Side-chain changes in a minibinder against a Kordia SUKH-3 protein

The target is a SUKH-3 domain-containing protein from Kordia, possibly a single domain of a longer chain.

Target sequence: MNFSKELQKHIKSHGWKPNRKEFSNKLYMEQNNYPQFIQDFMFEYGKLKISDFTPEIPVKSEVINYINFDISKTEGITGISEGYTEQLGRKLYPIAHYTPESYDVSIDENGYVYLLGEYAFCCGKELYKGIENIIRMRVFDTLELDPANDDDEIWLEYKKGTNTVVDLETYNFKYNF

Its site consists mostly of loops, with F121 and E144 contributed by strands. The surface mixes aromatic residues such as Y119, F140 and Y158 with acidic ones such as D52, E118 and D150, and includes a loop bearing K159 and K160. The binder is a 77-residue helical minibinder that meets this site mainly through helices 2 and 3.

Starting binder sequence: MKEEEIYREVIEAVLKQFSEYQEKLKKASKKKRKKLRRIASHAARQAIVEIMEERNTDNAALWRVGLEIIRELMKSV

Predicted complex (target, then binder):
């Protein structure tokens, strides 16, 4: 699995290169039993700080969003990710900090990608595609955890109309990159 | 510009959603306030997306403007 060609070029301009090896997060991930596919991703992309990628939209804002693959900038395994474990029924592994809004980017053991902060979003069901959704700021292709429910896992899609509740298991993200 | 009009729509929609919750937020207990903040923010985000769908646009700048306004408004409560 890989990022799209366009995004990979953008990531390359931020310091990525083929066969990159970055081991600064390795001890932390081993000590906290991160799944191997997440560790492998972080060996390639760790410590990169990547700006948002919206090539078809003229830049009109002074604010630039960044995803920073540095676990030391997150709340760590015992922070916000642990706080959502019971409601979601799954283990969450932080891999990046998303700014300026200040979210942890966390991955579950199935590769689902989340933004976790005061609010919670699911951005995809596959590691690369979910992260690409975040970097491309694909708001229309994200789900929000129901703010009115503290106990159950209820996901809401953003769309005009009624019946916004979706089943994450069967939901198909558009991605379209 | 037509694009500037859409930015104004986003701003107005976010402000409208916030105003519907403002009194409840000010009166809420600490526990209820946290939940009401999430509900109000979700409603505002939903309003942004509805405008984007109506205008047939996926312009991330509209999302960014709306989110910045939501963040500033939430500081006041």
């Amino acid at each position: 699995m890989n990022f799209s060609k366009e995004l990979q070029k953008h990531i390359k301009s931020h310091g990525w290169k083929p066969n990159r090896k970055e081991f600064s997060n390795k001890l932390y991930m081993e000590q906290n039993n991160y799944p191997q596919f997440i560790q492998d991703f972080m060996f390639e992309y760790g410590k990169l700080k990547i700006s948002d990628f919206t090539p078809e939209i003229p830049v009109k804002s002074e604010v630039i969003n960044y995803i920073n693959f540095d676990i030391s900038k997150t709340e760590g395994i015992t922070g916000i990710s642990e706080g959502y474990t019971e409601q979601l029924g799954r283990k969450l592994y932080p891999i990046a900090h998303y700014t300026p809004e200040s979210y942890d980017v966390s991955i579950d053991e199935n590769g689902y990608v989340y933004l976790l902060g005061e609010y919670a979003f699911c951005c995809g069901k596959e590691l690369y595609k979910g992260i690409e959704n975040i970097i491309r700021m694909r708001v229309f292709d994200t789900l929000e955890l129901d703010p009115a429910n503290d106990d159950d896992e209820i996901w809401l899609e953003y769309k005009k109309g009624t019946n916004t509740v979706v089943d994450l298991e069967t939901y198909n993200f558009k991605y379209n990159f | 510009m037509k694009e500037e009009e859409i930015y104004r729509e986003v701003i107005e929609a976010v402000l409208k959603q916030f105003s519907e919750y403002q009194e409840k937020l000010k009166k809420a207990s600490k526990k209820k306030r946290k939940k009401l903040r999430r509900i109000a923010s979700h409603a505002a985000r939903q309003a942004i997306v509805e405008i984007m769908e109506e205008r047939n646009t996926d312009n991330a700048a509209l999302w960014r403007v709306g989110l910045e306004i939501i963040r500033e408004l939430m500081k006041s409560v």

All structures and binding outcomes described here come from prediction, and none has been measured. Every change is made in the binder, and each design is compared with the baseline, the best design up to that point.

Design 1. The changes are R38L+E53A+N59H. In helix 2, R38 forms a salt bridge with target D150 and lies against target Y119 and P147, while E53 hydrogen-bonds to the target backbone at K160. N59, in a loop, touches target I57. The design is predicted to bind far more weakly, and no reliable binding mode emerges. Leucine cannot pair with an aspartate and alanine has no side-chain hydrogen bond to offer, so lost polar contacts are a plausible cause, though the changes cannot be separated.

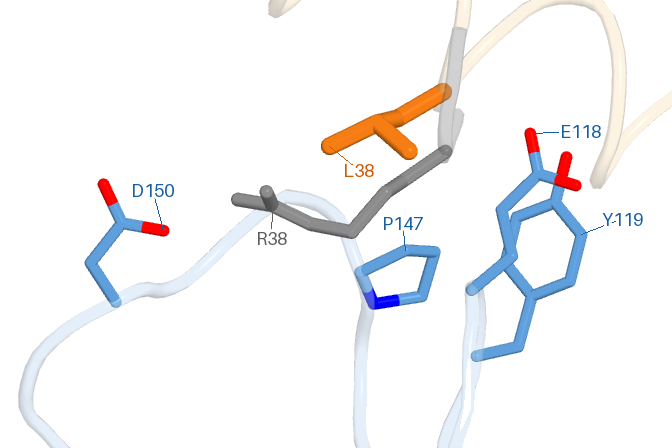
Binder change R38L near target E118, Y119, P147 and D150, with the old side chain in gray, the new one in orange and target residues in blue. The close-ups each come from a single predicted structure, whose polar contacts are dashed; only those that persist from model to model count as bonds in the text.

Design 2. This design carries Q46F+E50D+D58N. Q46 in helix 2 rests on target Y158 and hydrogen-bonds to the backbone of target K159. E50 lies along target K160, and the loop residue D58 only grazes target I57 and F140. Computed binding goes down sharply, leaving the binder's placement uncertain. A rigid phenyl ring and a shortened acid may together fit poorly against the target's K159–K160 loop.

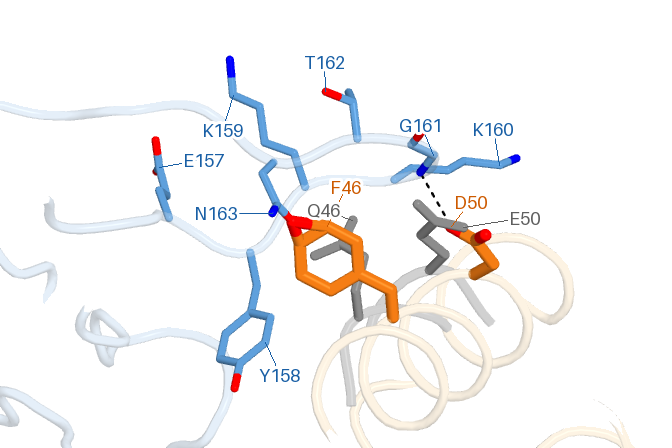
Binder changes Q46F+E50D beside target Y158, K159, K160 and G161.

Design 3. Next come H42Y+D58P+R64W. H42 in helix 2 hydrogen-bonds to target E144 amid target P147, L156 and Y158, and D58 is peripheral. R64 in helix 3 forms a salt bridge with target D52, hydrogen-bonds to the backbone of target V63 and touches target S61 and M137. The combination is strongly disfavored by the calculation, which settles on no dependable complex. Tyrosine may be too large for the histidine's place, tryptophan removes the charge facing target D52, and proline restricts the loop. Any of these could be responsible.

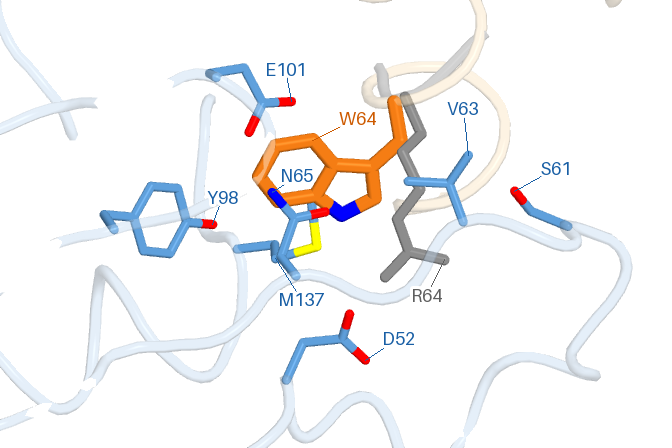
Binder change R64W, overlaid on the baseline pose, near target D52, S61, V63 and M137.

Design 4. Q46A+R64E replaces the glutamine bonded to the target's K159 backbone and the arginine paired with target D52. The modelled interaction gets much weaker, and the new contacts cannot be assigned. Glutamate would set a negative charge against target D52, making repulsion a likely factor, although truncating Q46 may also contribute.

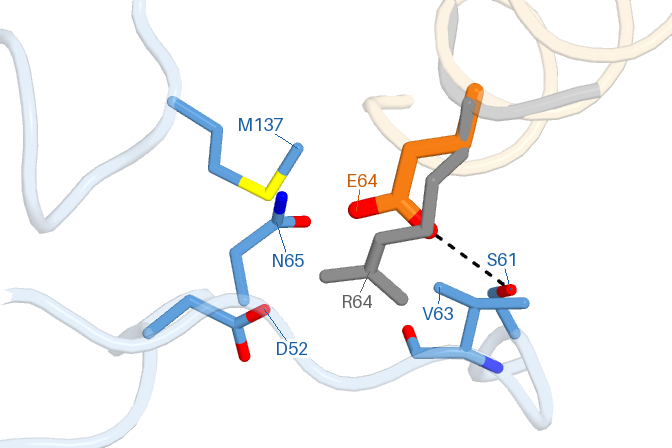
Binder change R64E near target D52, S61, V63 and M137.

Design 5. The changes are S41A+A61G. S41 in helix 2 touches and hydrogen-bonds to target Y119, whereas A61 in helix 3 has no consistent target contact. The pair is computed to be favorable and becomes the baseline. A41 stays against target Y119 without the hydrogen bond, and G61 brushes target I57 and P58. Alanine stabilizes helices better than serine and offers a nonpolar face to the ring, while glycine may let helix 3 sit closer. Either could explain the gain, but the serine hydrogen bond appears dispensable.

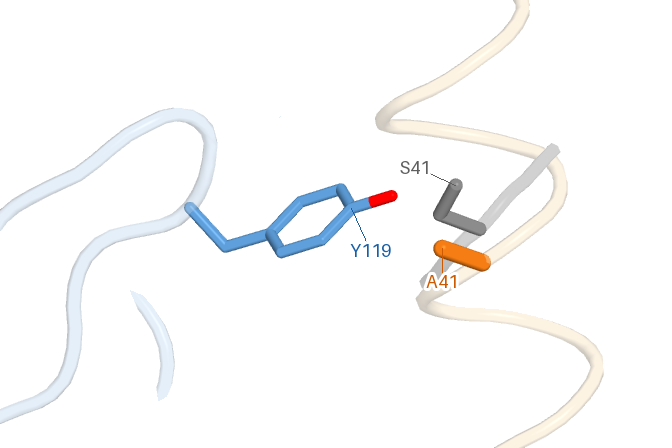
Binder change S41A beside target Y119.

Design 6. R37L+R45A+E68S is applied to the new baseline. In helix 2, R37 pairs with target E118, and R45 lies among target Y119, F121 and Y158, forming a salt bridge with target E144 and a hydrogen bond to that last tyrosine. E68 in helix 3 hydrogen-bonds to target S61 and touches target V63. Computed binding falls steeply, with no well-defined arrangement of the two chains. Arginine suits a place where aromatic rings surround an acid, since its flat, charged end can engage both. R45A is therefore a likely contributor, alongside the other lost polar contacts.

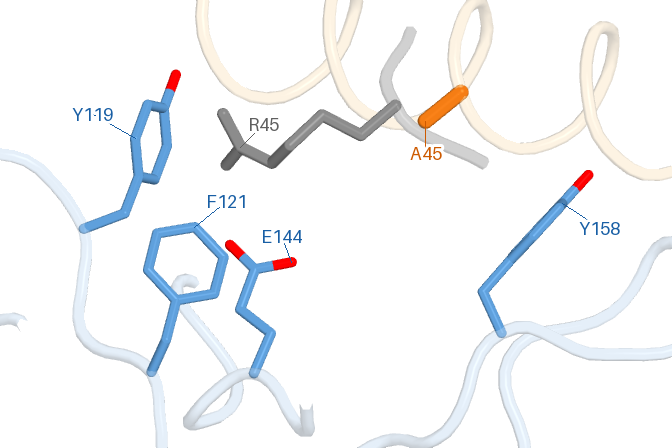
Binder change R45A among target Y119, F121, E144 and Y158.

Design 7. This design carries E54D+V65L. E54 in helix 2 lies against target K160, and V65 in helix 3 makes only glancing contact with target K60. Computed binding is essentially unchanged, and the baseline is kept. D54 forms a salt bridge with target K160, while L65 has no regular partner. Elsewhere, binder V49 gains contact with target K159, and binder H42 loses a hydrogen bond that the baseline makes to target N163. The gains and losses may cancel, and either acid seems acceptable at position 54.

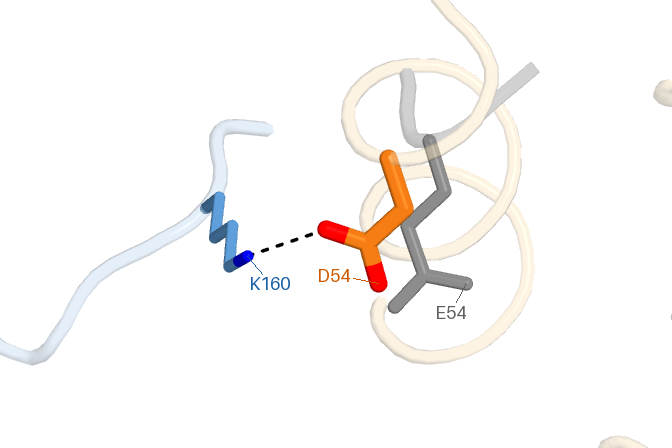
Binder change E54D beside target K160.

Design 8. I39M+R45G alters two residues of helix 2. I39 sits against target P147 and A148, and R45 occupies the aromatic cluster by target E144. The result is computed to be highly unfavorable, and the binder finds no reliable position. Glycine removes all the arginine's side-chain contacts and tends to destabilize a helix. This agrees with design 6, although the methionine's effect is not isolated.

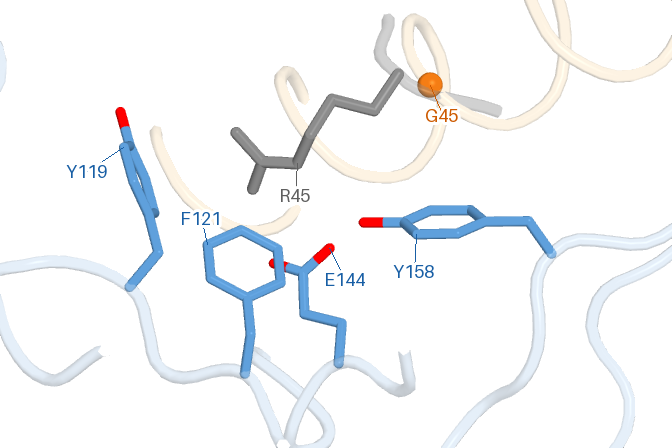
Binder change R45G, overlaid on the baseline pose, among target Y119, F121, E144 and Y158.

Design 9. The changes are M52W+E68W. M52 in helix 2 contacts target F140, and E68 engages target S61 and V63. The design is predicted to bind much more weakly. W52 touches target F140 and reaches target F177, while W68 retains the contact with target V63 but loses the hydrogen bond to target S61. The added aromatic contact does not pay off, perhaps because of that lost bond or because the bulky rings disturb the fit.

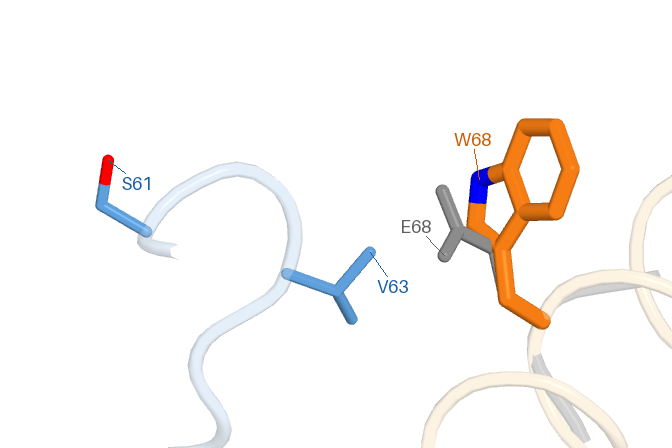
Binder change E68W near target S61 and V63.

Design 10. Here the changes are Q46K+A60G+W63F. In the current baseline, Q46 hydrogen-bonds to the target's K159 backbone. In helix 3, A60 touches target T54, and W63 covers target V139 and F140. The modelled interaction gets weaker, and the changes are dropped. K46 hydrogen-bonds to the target backbone at K159 and G161, G60 only skims target I57, and F63 keeps target V139 but loses F140. Binder E54 gains a salt bridge with target K160, while binder E53 loses its packing there and binder H42 its bond to target N163. Reduced nonpolar contact from helix 3 is a plausible explanation.

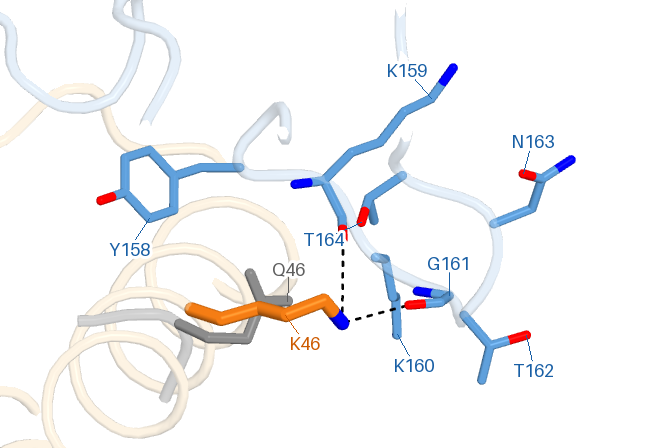
Binder change Q46K beside target Y158, K159, K160 and G161.

Design 11. I39E+H42T+A60D replaces the isoleucine on target P147 and A148, the histidine bonded to target E144 and N163, and the alanine on target T54. The calculation disfavors it heavily and yields no trustworthy complex. Two acids enter formerly uncharged contacts on a surface already rich in acids, and threonine is probably too short to stand in for histidine. Their separate effects are unknown.

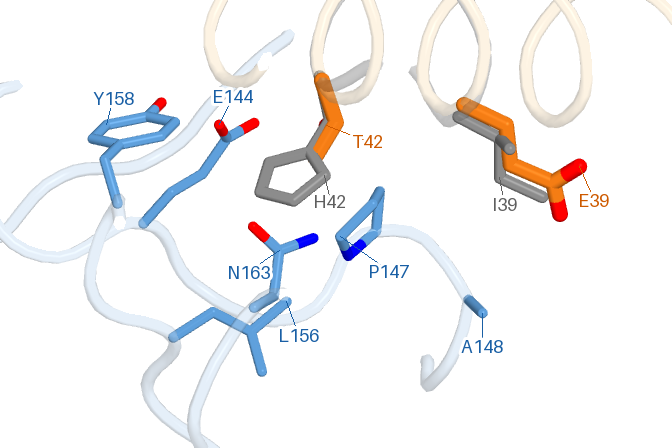
Binder changes H42T+I39E, overlaid on the baseline pose, near target E144, P147, A148, L156 and Y158.

Design 12. This design carries Q46K+R64K+K75D. Q46 bonds to the target's K159 backbone. R64 pairs with target D52, bonds to the target's V63 backbone and touches target V59, S61 and M137. K75 in helix 3 has no lasting target contact. The design is predicted to bind more tightly and becomes the baseline, retaining S41A+A61G. K64 preserves the salt bridge, the backbone bond and the contact with target M137. K46 only brushes the target's Y158–T164 loop, and D75 remains without a partner. Binder M52 gains contact with target V139 and binder E54 a salt bridge with target K160, while binder H42 loses its bond to target N163.

The contacts do not single out a cause for the gain. Still, lysine keeps the positive charge that tryptophan and glutamate removed at position 64. The presence of Q46K here also suggests that the loss in design 10 arose from A60G, W63F or both.

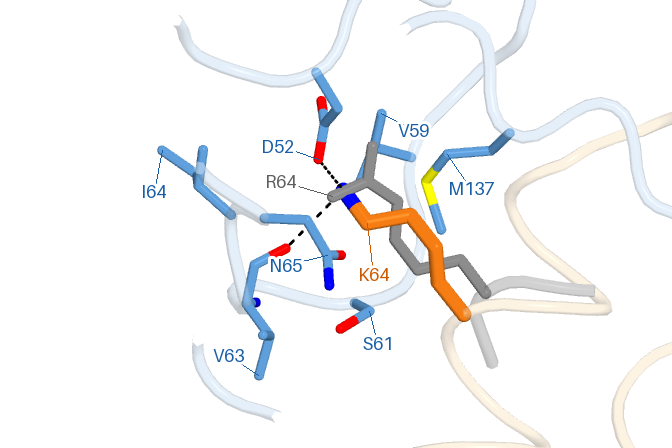
Binder change R64K near target D52, S61, V63 and M137.

Design 13. The changes are E3K+K35D+M52I. E3 in helix 1 has no consistent target partner. K35 in helix 2 touches target A148, bonds to its backbone and pairs with target D150, while M52 lies on target V139 and F140. Computed binding drops greatly, and the mode of binding is unresolved. Aspartate would turn attraction to target D150 into repulsion, and branched isoleucine may not reproduce methionine's reach.

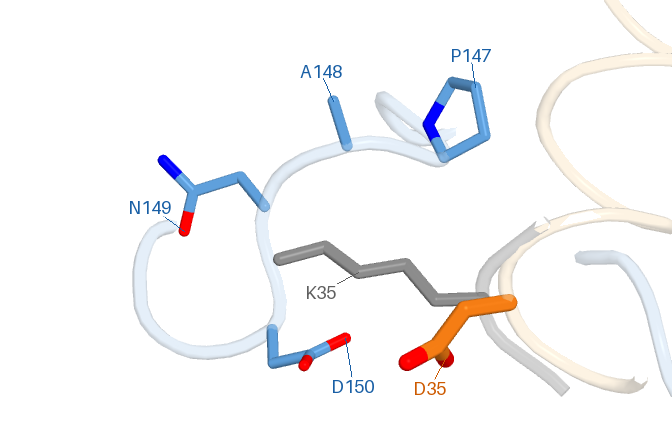
Binder change K35D, overlaid on the baseline pose, near target P147, A148, N149 and D150.

Design 14. K35E+R37E+V49A falls entirely in helix 2. K35 and R37 pair with target D150 and E118, respectively, and V49 nestles against target F140 and Y158. The set is computed to be very unfavorable, with no dependable placement. Both charge reversals put acid opposite acid, echoing design 13, and alanine probably leaves a gap beside the aromatic rings.

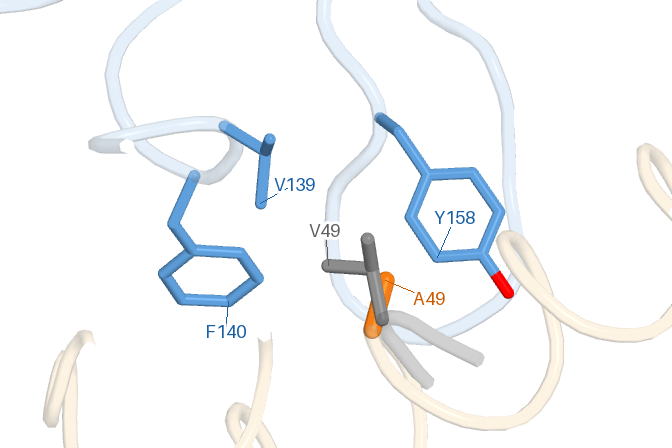
Binder change V49A near target V139, F140 and Y158.

Design 15. The changes are I39L+R45M+V49W, affecting the contacts with target P147 and A148, the aromatic cluster around target E144, and target F140 and Y158, respectively. The modelled interaction gets far weaker, and no clear complex forms. Methionine offers length without the charge that target E144 appears to need, and tryptophan may overfill the valine's space. The part played by leucine is unknown.

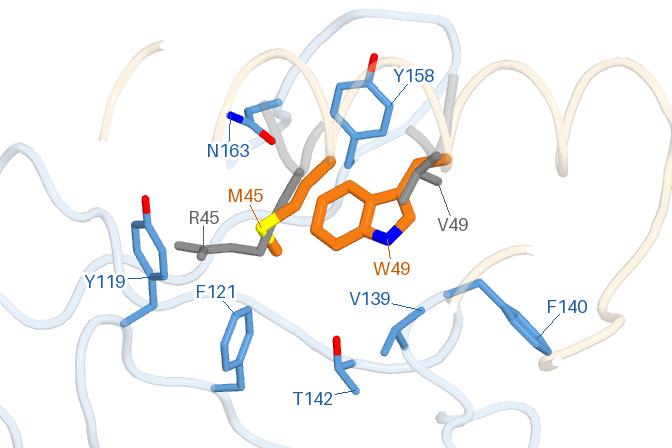
Binder changes V49W+R45M near target Y119, F121, F140 and Y158.

The best design overall is design 12, which carries S41A+Q46K+A61G+R64K+K75D relative to the start. It is predicted to bind far more tightly than the starting binder, and its interface is modelled with confidence.

Final binder sequence: MKEEEIYREVIEAVLKQFSEYQEKLKKASKKKRKKLRRIAAHAARKAIVEIMEERNTDNAGLWKVGLEIIRELMDSV

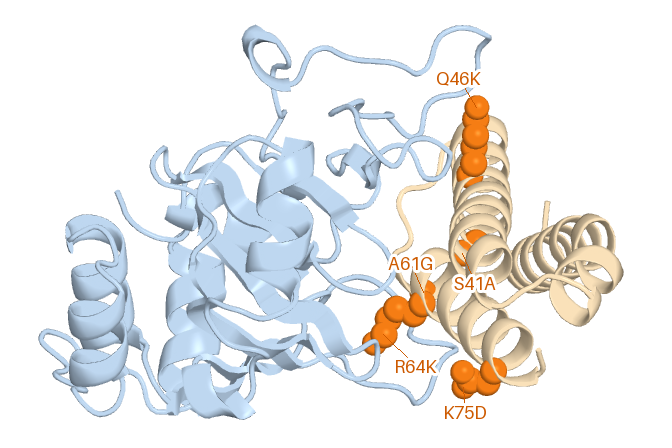
The whole final complex, with the target in pale blue, the binder in pale orange and side chains that differ from the start as orange spheres.

The predictions favor a binder that presents positive charge to this target's acids, although every inference rests on changes made in groups. In helix 2, this means binder K35 and R38 facing target D150, binder R37 facing target E118, and binder R45 reaching target E144 through the aromatic cluster, with binder H42 alongside. In helix 3, position 64 appears to need a basic residue for target D52, and lysine serves in the best design. Binder E53 and E54 complement target K160, with aspartate tolerated at 54, and binder E68 supplies a hydrogen bond to target S61.

The favored nonpolar contacts seem to depend on size. They are binder I39 on target P147 and A148, a small A41 on target Y119, binder V49 and M52 around target F140, binder A60 on target T54, and binder W63 by target V139. The predictions disfavor combinations that put acids at binder positions 35, 37, 39, 60 or 64, replace H42 or R45, introduce tryptophan at 49, 52, 64 or 68, or shrink the side chains at 49, 60 and 63.